Mutational analysis of an antibody Fv designed against an EsaB/YukD family protein

The target was an EsaB/YukD family protein from Lachnospiraceae, with the sequence: MILVDIYIPSVDKNYDFQVNENISVDNLTMEISEMIGNETKSGKIRETEDFMLCSLDQNKVLKKYNTLKDCGIKNGSRLMLV

The starting Fv, numbered sequentially along each chain, was: VH: EVQLQQSGPELEKPGASVKISCMASGYDITDSAMNWVKQSNGKSLEWIGNIIPEDGLTRYNQKFKDKATLTVDKSSSTAYMQLKSLTSEDSAVYYCARIGIYGDSGGGMDYWGQGTSVTVSS VL: DIVMTQSPATLSVTPGDRVSLSCRASQSIFKSLHWYQQKSHESPRLLIKYNKASGIPSRFSGSGSGSDFTLSINSVEPEDVGVYYCQNDYVVPYTFGSGTKLEIK

This is the structural model for those sequences.
Amino acid sequence: MILVDIYIPSVDKNYDFQVNENISVDNLTMEISEMIGNETKSGKIRETEDFMLCSLDQNKVLKKYNTLKDCGIKNGSRLMLV
Amino acid sequence: EVQLQQSGPELEKPGASVKISCMASGYDITDSAMNWVKQSNGKSLEWIGNIIPEDGLTRYNQKFKDKATLTVDKSSSTAYMQLKSLTSEDSAVYYCARIGIYGDSGGGMDYWGQGTSVTVSS
Amino acid sequence: DIVMTQSPATLSVTPGDRVSLSCRASQSIFKSLHWYQQKSHESPRLLIKYNKASGIPSRFSGSGSGSDFTLSINSVEPEDVGVYYCQNDYVVPYTFGSGTKLEIK
């Protein structure tokens, strides 16, 4: 388990997530998108297949079939969901 | 039409090695991870690992990390799995299977090879 | 590793029956579960991905989230005979259940 900070511009909030580093980027993206949809019931959300997870530390888009570990994501890594 | 064509059955002695091929057609092999799955006694399914052909990154189930080696030859659109130091425990049917791509959320092994039977003699 | 537990091991039914196959994960896997059908002498075939049908007959449906998942067949046909496997896709290593064999009485 690693702790990551995820900034989500669409709701202008940072979230701390404790995640299994062996999760795929795609699975993490789907889970975050569902959480945001539940939190903002009256708000509109984009379809999950349109989201990209980015590393702010590495300045790149993470490949959706890679795990966080494959991408070098560690405790304290800063991510952005766009 | 997507197809995964595996190499034929293998009969080997204990201690030998075998290399199973999986030729992809109907899609670009670099677009999807290739998984390998062991089926023992026509029942148990075990994920061996996968390879991401774009960058050659491999992941192994810890159980198979010292048994299997996954490679890919992009130019021939063929993935390979080598099994070394064969024992009777390695007798099984082995499948290659790709991860679903494009328009999907990802995940799921949507196309499977026909399977390769490996028999290790006593 | 996430252990996938399927029940029952064997399910004997009459065509037209409504059946449910259970799959439980040893920890939460969100919705990241897939169902496969394997008929005799064939490779596994993906049926359900994230509880969504994958080009299959409408009588098959998947449900569940977290650790408890169900594959439902609302009217079994003779062609549905085979073994059904669930698979964790949430974290590596990916893991399969031991299967549920569906057979006709």

All structures, and all judgements of whether a mutation strengthened, weakened or preserved binding, were computed rather than measured.

Light-chain Tyr50, which lay against target Met30, was first mutated to Arg. The predicted grip on the target stayed about as it was, and the starting design remained the parent. The arginine kept the Met30 contact and added a salt bridge to target Asp26 and a hydrogen bond to target Asn27. Light-chain Asp89, however, lost a hydrogen bond to Asn27, which may have offset the gain.

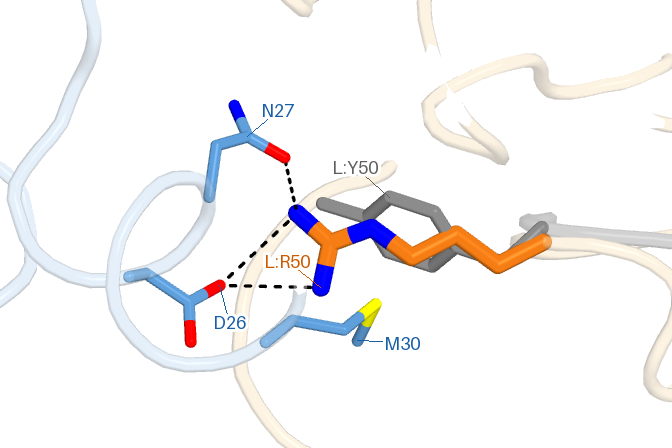
Light-chain Tyr50 to Arg, with the old side chain in gray, the new one in orange, and target Asp26, Asn27 and Met30 in blue. Only one of the repeated predictions is pictured each time, with dashes for its possible hydrogen bonds; a bond that most other predictions lack is treated as absent in the text.

Light-chain Lys31 formed a salt bridge with target Glu34. The binder bearing Lys31 to Asn was predicted to engage the target far less tightly than the parent and was set aside. No reliable model of the complex emerged, but a shorter, neutral amide could not have supplied the charge pair, which suggests that this pairing mattered.

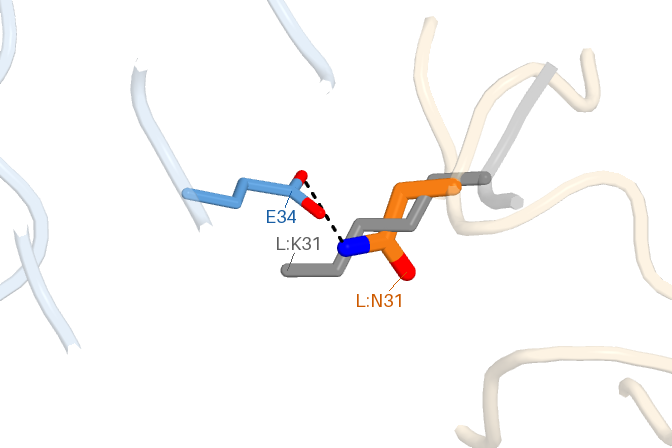
Light-chain Lys31 to Asn, shown with target Glu34.

Heavy-chain Ile99 rested against target Tyr65. In the Ile99 to Val variant, the modelled hold on the target was essentially unchanged, and the parent was kept. Valine still reached Tyr65, so the extra carbon of isoleucine appeared dispensable. Elsewhere, light-chain Asp89 again lost a hydrogen bond to target Asn27.

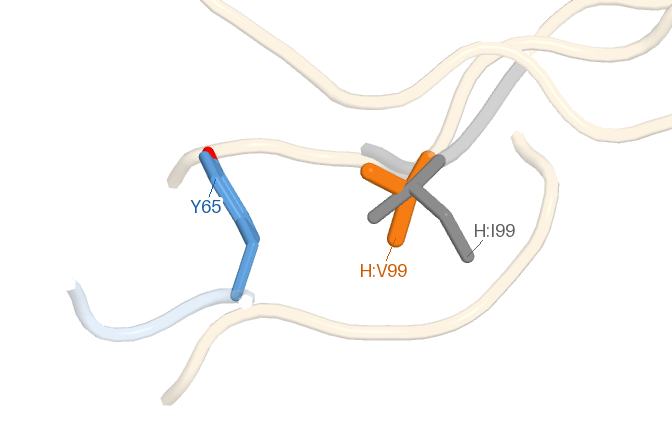
Heavy-chain Ile99 to Val, shown with target Tyr65.

Light-chain Phe30 lay across Met30, Glu31 and Glu34 on a target helix. Mutating Phe30 to Tyr gave a far worse predicted binder, which was discarded. The variant could not be placed on the target with confidence, so its contacts offered no explanation. The added hydroxyl may have lacked room or been costly to bury.

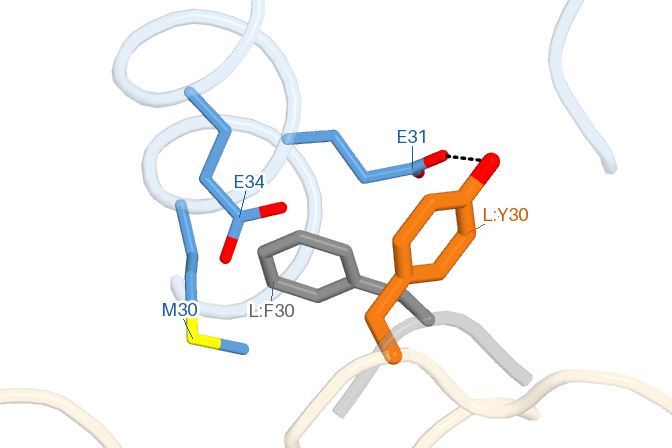
Light-chain Phe30 to Tyr, shown with target Met30, Glu31 and Glu34.

The binder was next altered by heavy-chain Leu57 to Ile, at a position touching target Asp70. Its computed grip stayed much the same, and leucine was retained. Isoleucine also touched Asp70, while heavy-chain Ile52 gained a contact with target Asn66. Either aliphatic isomer seemed adequate here.

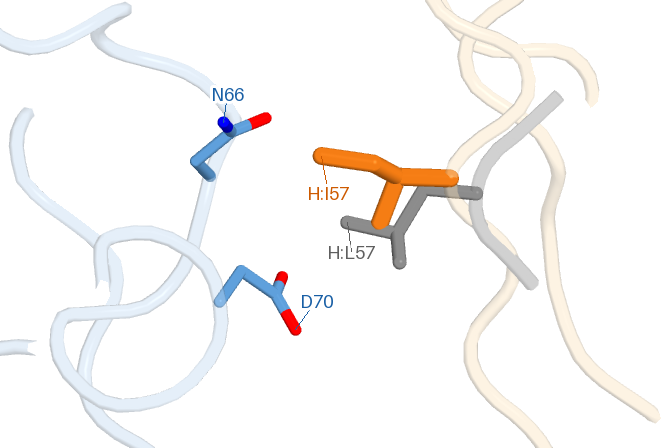
Heavy-chain Leu57 to Ile, shown with target Asn66 and Asp70.

Heavy-chain Ser105, in CDR-H3, only grazed target Asp26 and Thr48. The binder bearing Ser105 to Arg was predicted to engage the target more tightly and became the parent. On the target, the arginine formed a salt bridge with Asp26, hydrogen-bonded to Asn27, lay against Met30 and made a backbone hydrogen bond with Glu49. Its length and positive charge probably let it use an acidic patch that serine could scarcely reach, outweighing the loss of the contact between light-chain Tyr50 and target Met30.

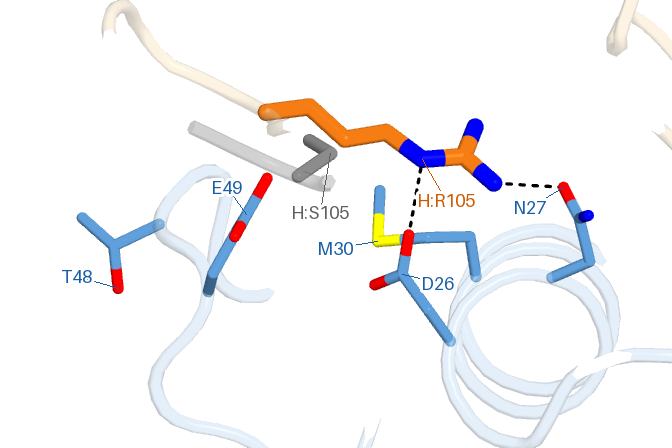
Heavy-chain Ser105 to Arg, shown with target Asp26, Asn27, Met30, Thr48 and Glu49.

In this parent, light-chain Val92 of CDR-L3 was hydrogen-bonded to target Asn22, backbone to backbone. In the Val92 to Leu variant, the predicted hold was stronger, and the mutation was carried forward. Leucine preserved the bond and restored a contact with target Thr67 that valine had made in the starting design. The longer side chain presumably spanned that gap more readily.

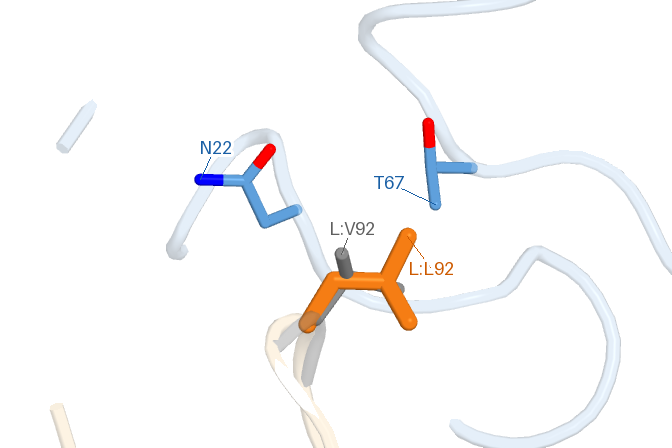
Light-chain Val92 to Leu, shown with target Asn22 and Thr67.

Light-chain Phe30 to Leu replaced the ring covering target Met30, Glu31 and Glu34. The prediction was a far worse binder, and the parent stood. Leucine reached Met30 and Glu31 but not Glu34. Light-chain Lys31 also lost its salt bridge to Glu34, and light-chain Tyr90 its packing against Glu31. In the heavy chain, Glu54 replaced Asp55 as the partner of target Lys63, and Arg59 gained packing against target Asp70. The flat ring thus seemed both to cover the helix and to support its neighbours.

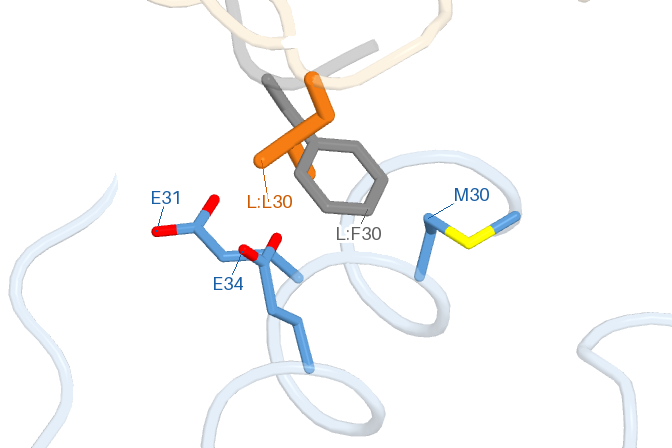
Light-chain Phe30 to Leu, shown with target Met30, Glu31 and Glu34.

The same helix contact was altered by light-chain Phe30 to Lys. The modelled grip was greatly loosened, and the mutation was dropped. Lysine touched only target Glu31 and formed no salt bridge with either nearby glutamate, so its charge apparently did little to repay the lost nonpolar contact.

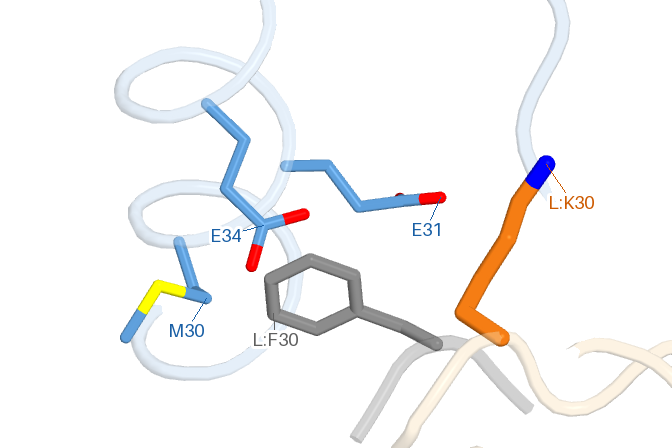
Light-chain Phe30 to Lys, shown with target Met30, Glu31 and Glu34.

Heavy-chain Asp55, in CDR-H2, formed a salt bridge with target Lys63 in the parent. The binder bearing Asp55 to Ser was predicted to engage the target less tightly and was not kept. Serine made no persistent contact, and removal of the charge was the likely cause.

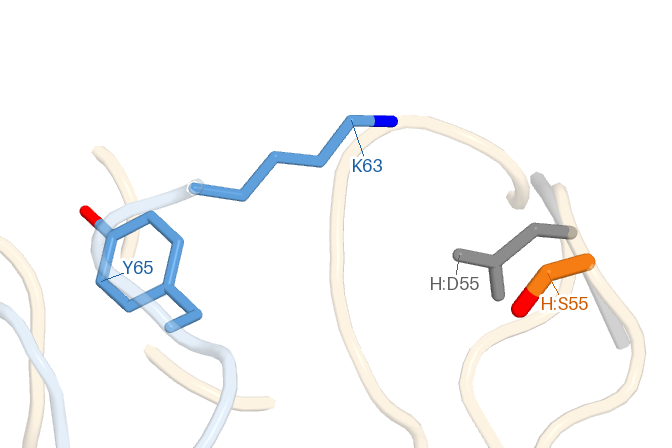
Heavy-chain Asp55 to Ser, shown with target Lys63 and Tyr65.

Light-chain Tyr50 by now only brushed target Asp26 and Asn27. In the Tyr50 to Val variant, the computed hold was far weaker, and tyrosine stayed. Valine had no stable contact with the target, and light-chain Tyr90 lost its packing against Asn27, although heavy-chain Gly106 gained a backbone hydrogen bond to Asp26. Since arginine had been tolerated here in the starting design, a large side chain may have been needed to support the surrounding loops.

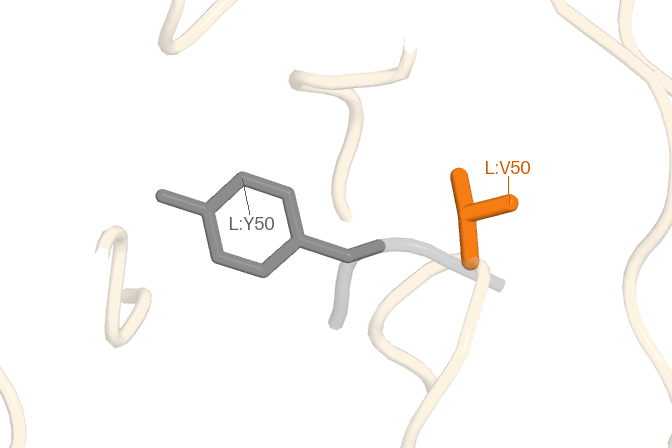
Light-chain Tyr50 to Val, with the parent superimposed on the variant's pose and no target residue near enough to be drawn.

Light-chain Leu92, which shared a backbone hydrogen bond with target Asn22 and touched target Thr67, was mutated to His. The result was a far worse predicted binder, and leucine was kept. Histidine retained both interactions, so the contacts did not explain the decline. A polar ring may have suited the site less well than an aliphatic group.

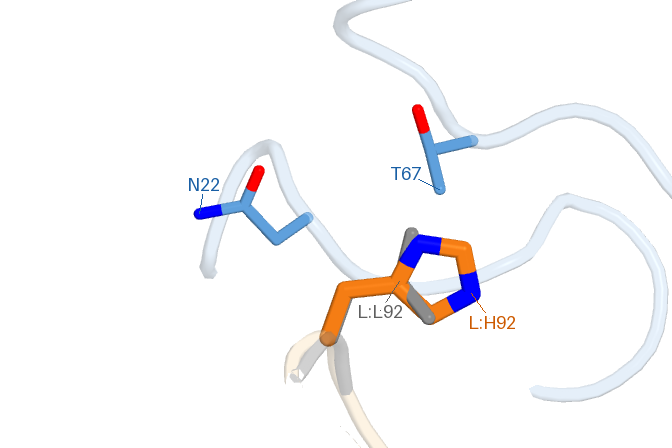
Light-chain Leu92 to His, shown with target Asn22 and Thr67.

The binder was then altered by light-chain Ser32 to Gln, where serine had hydrogen-bonded to target Asn27. Its predicted grip was sharply loosened, and the variant was rejected. Glutamine also bonded to Asn27 but now pressed against it, while light-chain Tyr90 lost its packing there. The larger side chain probably crowded a closely fitted site.

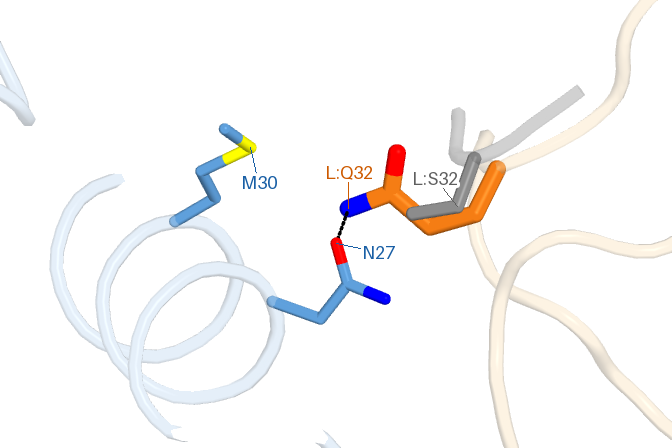
Light-chain Ser32 to Gln, shown with target Asn27 and Met30.

Light-chain Phe30 still spanned target Met30, Glu31 and Glu34. The binder bearing Phe30 to Arg was predicted to engage the target far less tightly than the parent and was not adopted. Arginine lay against Glu31 and formed a salt bridge with it, but left Met30 and Glu34. Even a charge pair seemed unable to replace the broad contact of the phenyl ring.

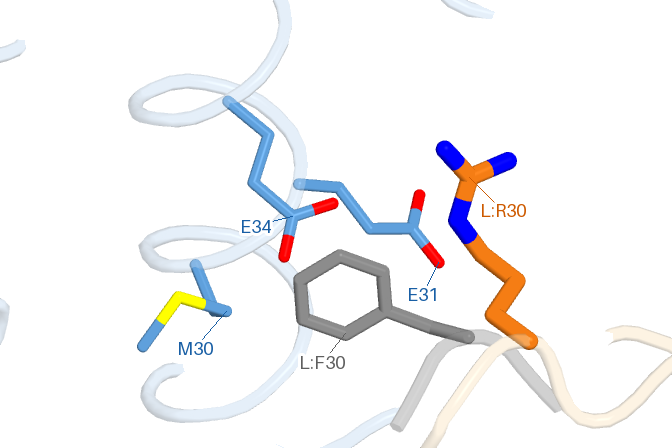
Light-chain Phe30 to Arg, shown with target Met30, Glu31 and Glu34.

Heavy-chain Gly106, next to the introduced Arg105, made only glancing contact with target Asp26. In the Gly106 to Pro variant, the modelled hold was stronger, and this design became the parent. Proline settled against target Asp26, Lys64 and Tyr65. Tyr65 also gained packing from heavy-chain Ala33 and Ile99 and a hydrogen bond from heavy-chain Asn50, although heavy-chain Asp55 lost its salt bridge to target Lys63. The proline ring probably filled empty space and stiffened CDR-H3 in a shape that helped enclose the tyrosine.

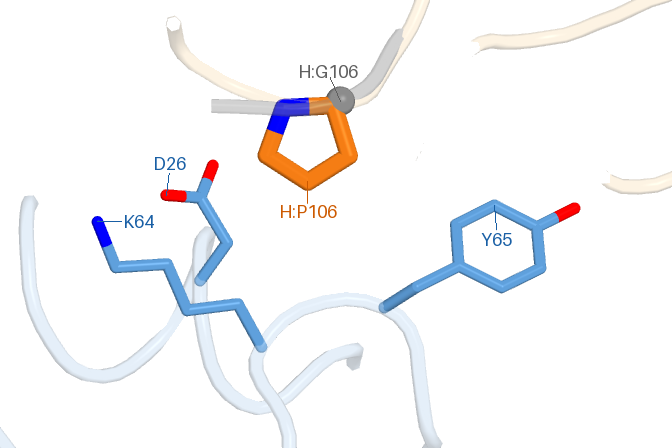
Heavy-chain Gly106 to Pro, shown with target Asp26, Lys64 and Tyr65.

Heavy-chain Arg59 lay against target Tyr65 and formed a salt bridge with target Asp70. Mutating Arg59 to Lys gave a far worse predicted binder, and arginine was retained. Lysine kept the salt bridge and packed against Asp70, but no longer touched Tyr65. That tyrosine also lost its contact with heavy-chain Ile101 and its hydrogen bond with light-chain Tyr94, and heavy-chain Pro106 parted from target Lys64. Charge alone appeared insufficient, perhaps because the flat guanidinium group helped shape the pocket around Tyr65.

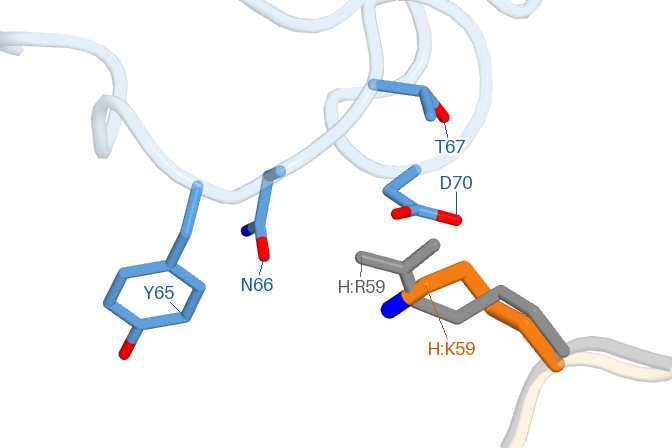
Heavy-chain Arg59 to Lys, shown with target Tyr65, Asn66, Thr67 and Asp70.

The best design combined heavy-chain Ser105 to Arg and Gly106 to Pro with light-chain Val92 to Leu. Its interface was modelled with confidence, and it was predicted to bind far better than the starting Fv.

Its sequence was: VH: EVQLQQSGPELEKPGASVKISCMASGYDITDSAMNWVKQSNGKSLEWIGNIIPEDGLTRYNQKFKDKATLTVDKSSSTAYMQLKSLTSEDSAVYYCARIGIYGDRPGGMDYWGQGTSVTVSS VL: DIVMTQSPATLSVTPGDRVSLSCRASQSIFKSLHWYQQKSHESPRLLIKYNKASGIPSRFSGSGSGSDFTLSINSVEPEDVGVYYCQNDYVLPYTFGSGTKLEIK

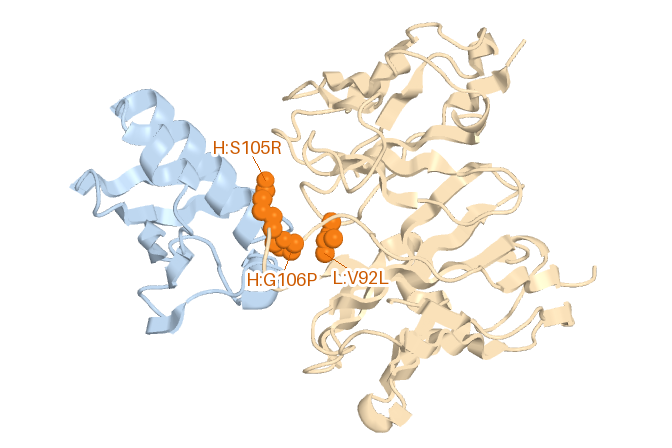
The whole final complex, with the target in pale blue, the binder in pale orange and the side chains that differ from the start as orange spheres.

Overall, the predictions favored a binder that both covered the target helix from Asp26 to Glu34 and enclosed target Tyr65. Along the helix, they favored a plain phenyl ring at light-chain position 30, a positive charge at 31 facing target Glu34, and a small hydrogen-bonding residue at 32 facing target Asn27, together with a long cationic side chain at heavy-chain 105 reaching target Asp26. Around Tyr65, they favored proline at heavy-chain 106 and arginine at heavy-chain 59. An aliphatic residue suited light-chain 92, beside target Asn22 and Thr67, with leucine the best of those tried. Light-chain Asp89, Tyr90 and Val91 also lined the interface but were never varied.

Conservative aliphatic exchanges at heavy-chain 57 and 99 made little predicted difference. An acidic residue at heavy-chain 55 was preferred to serine while it paired with target Lys63, although the best design lacked that bridge. The changes the predictions most disfavored were every tested replacement of light-chain Phe30, asparagine at light-chain 31, glutamine at light-chain 32, valine at light-chain 50, histidine at light-chain 92 and lysine at heavy-chain 59. The predicted gains came from extending side chains that fell short of the target, whereas even similar replacements at closely fitted positions could be costly.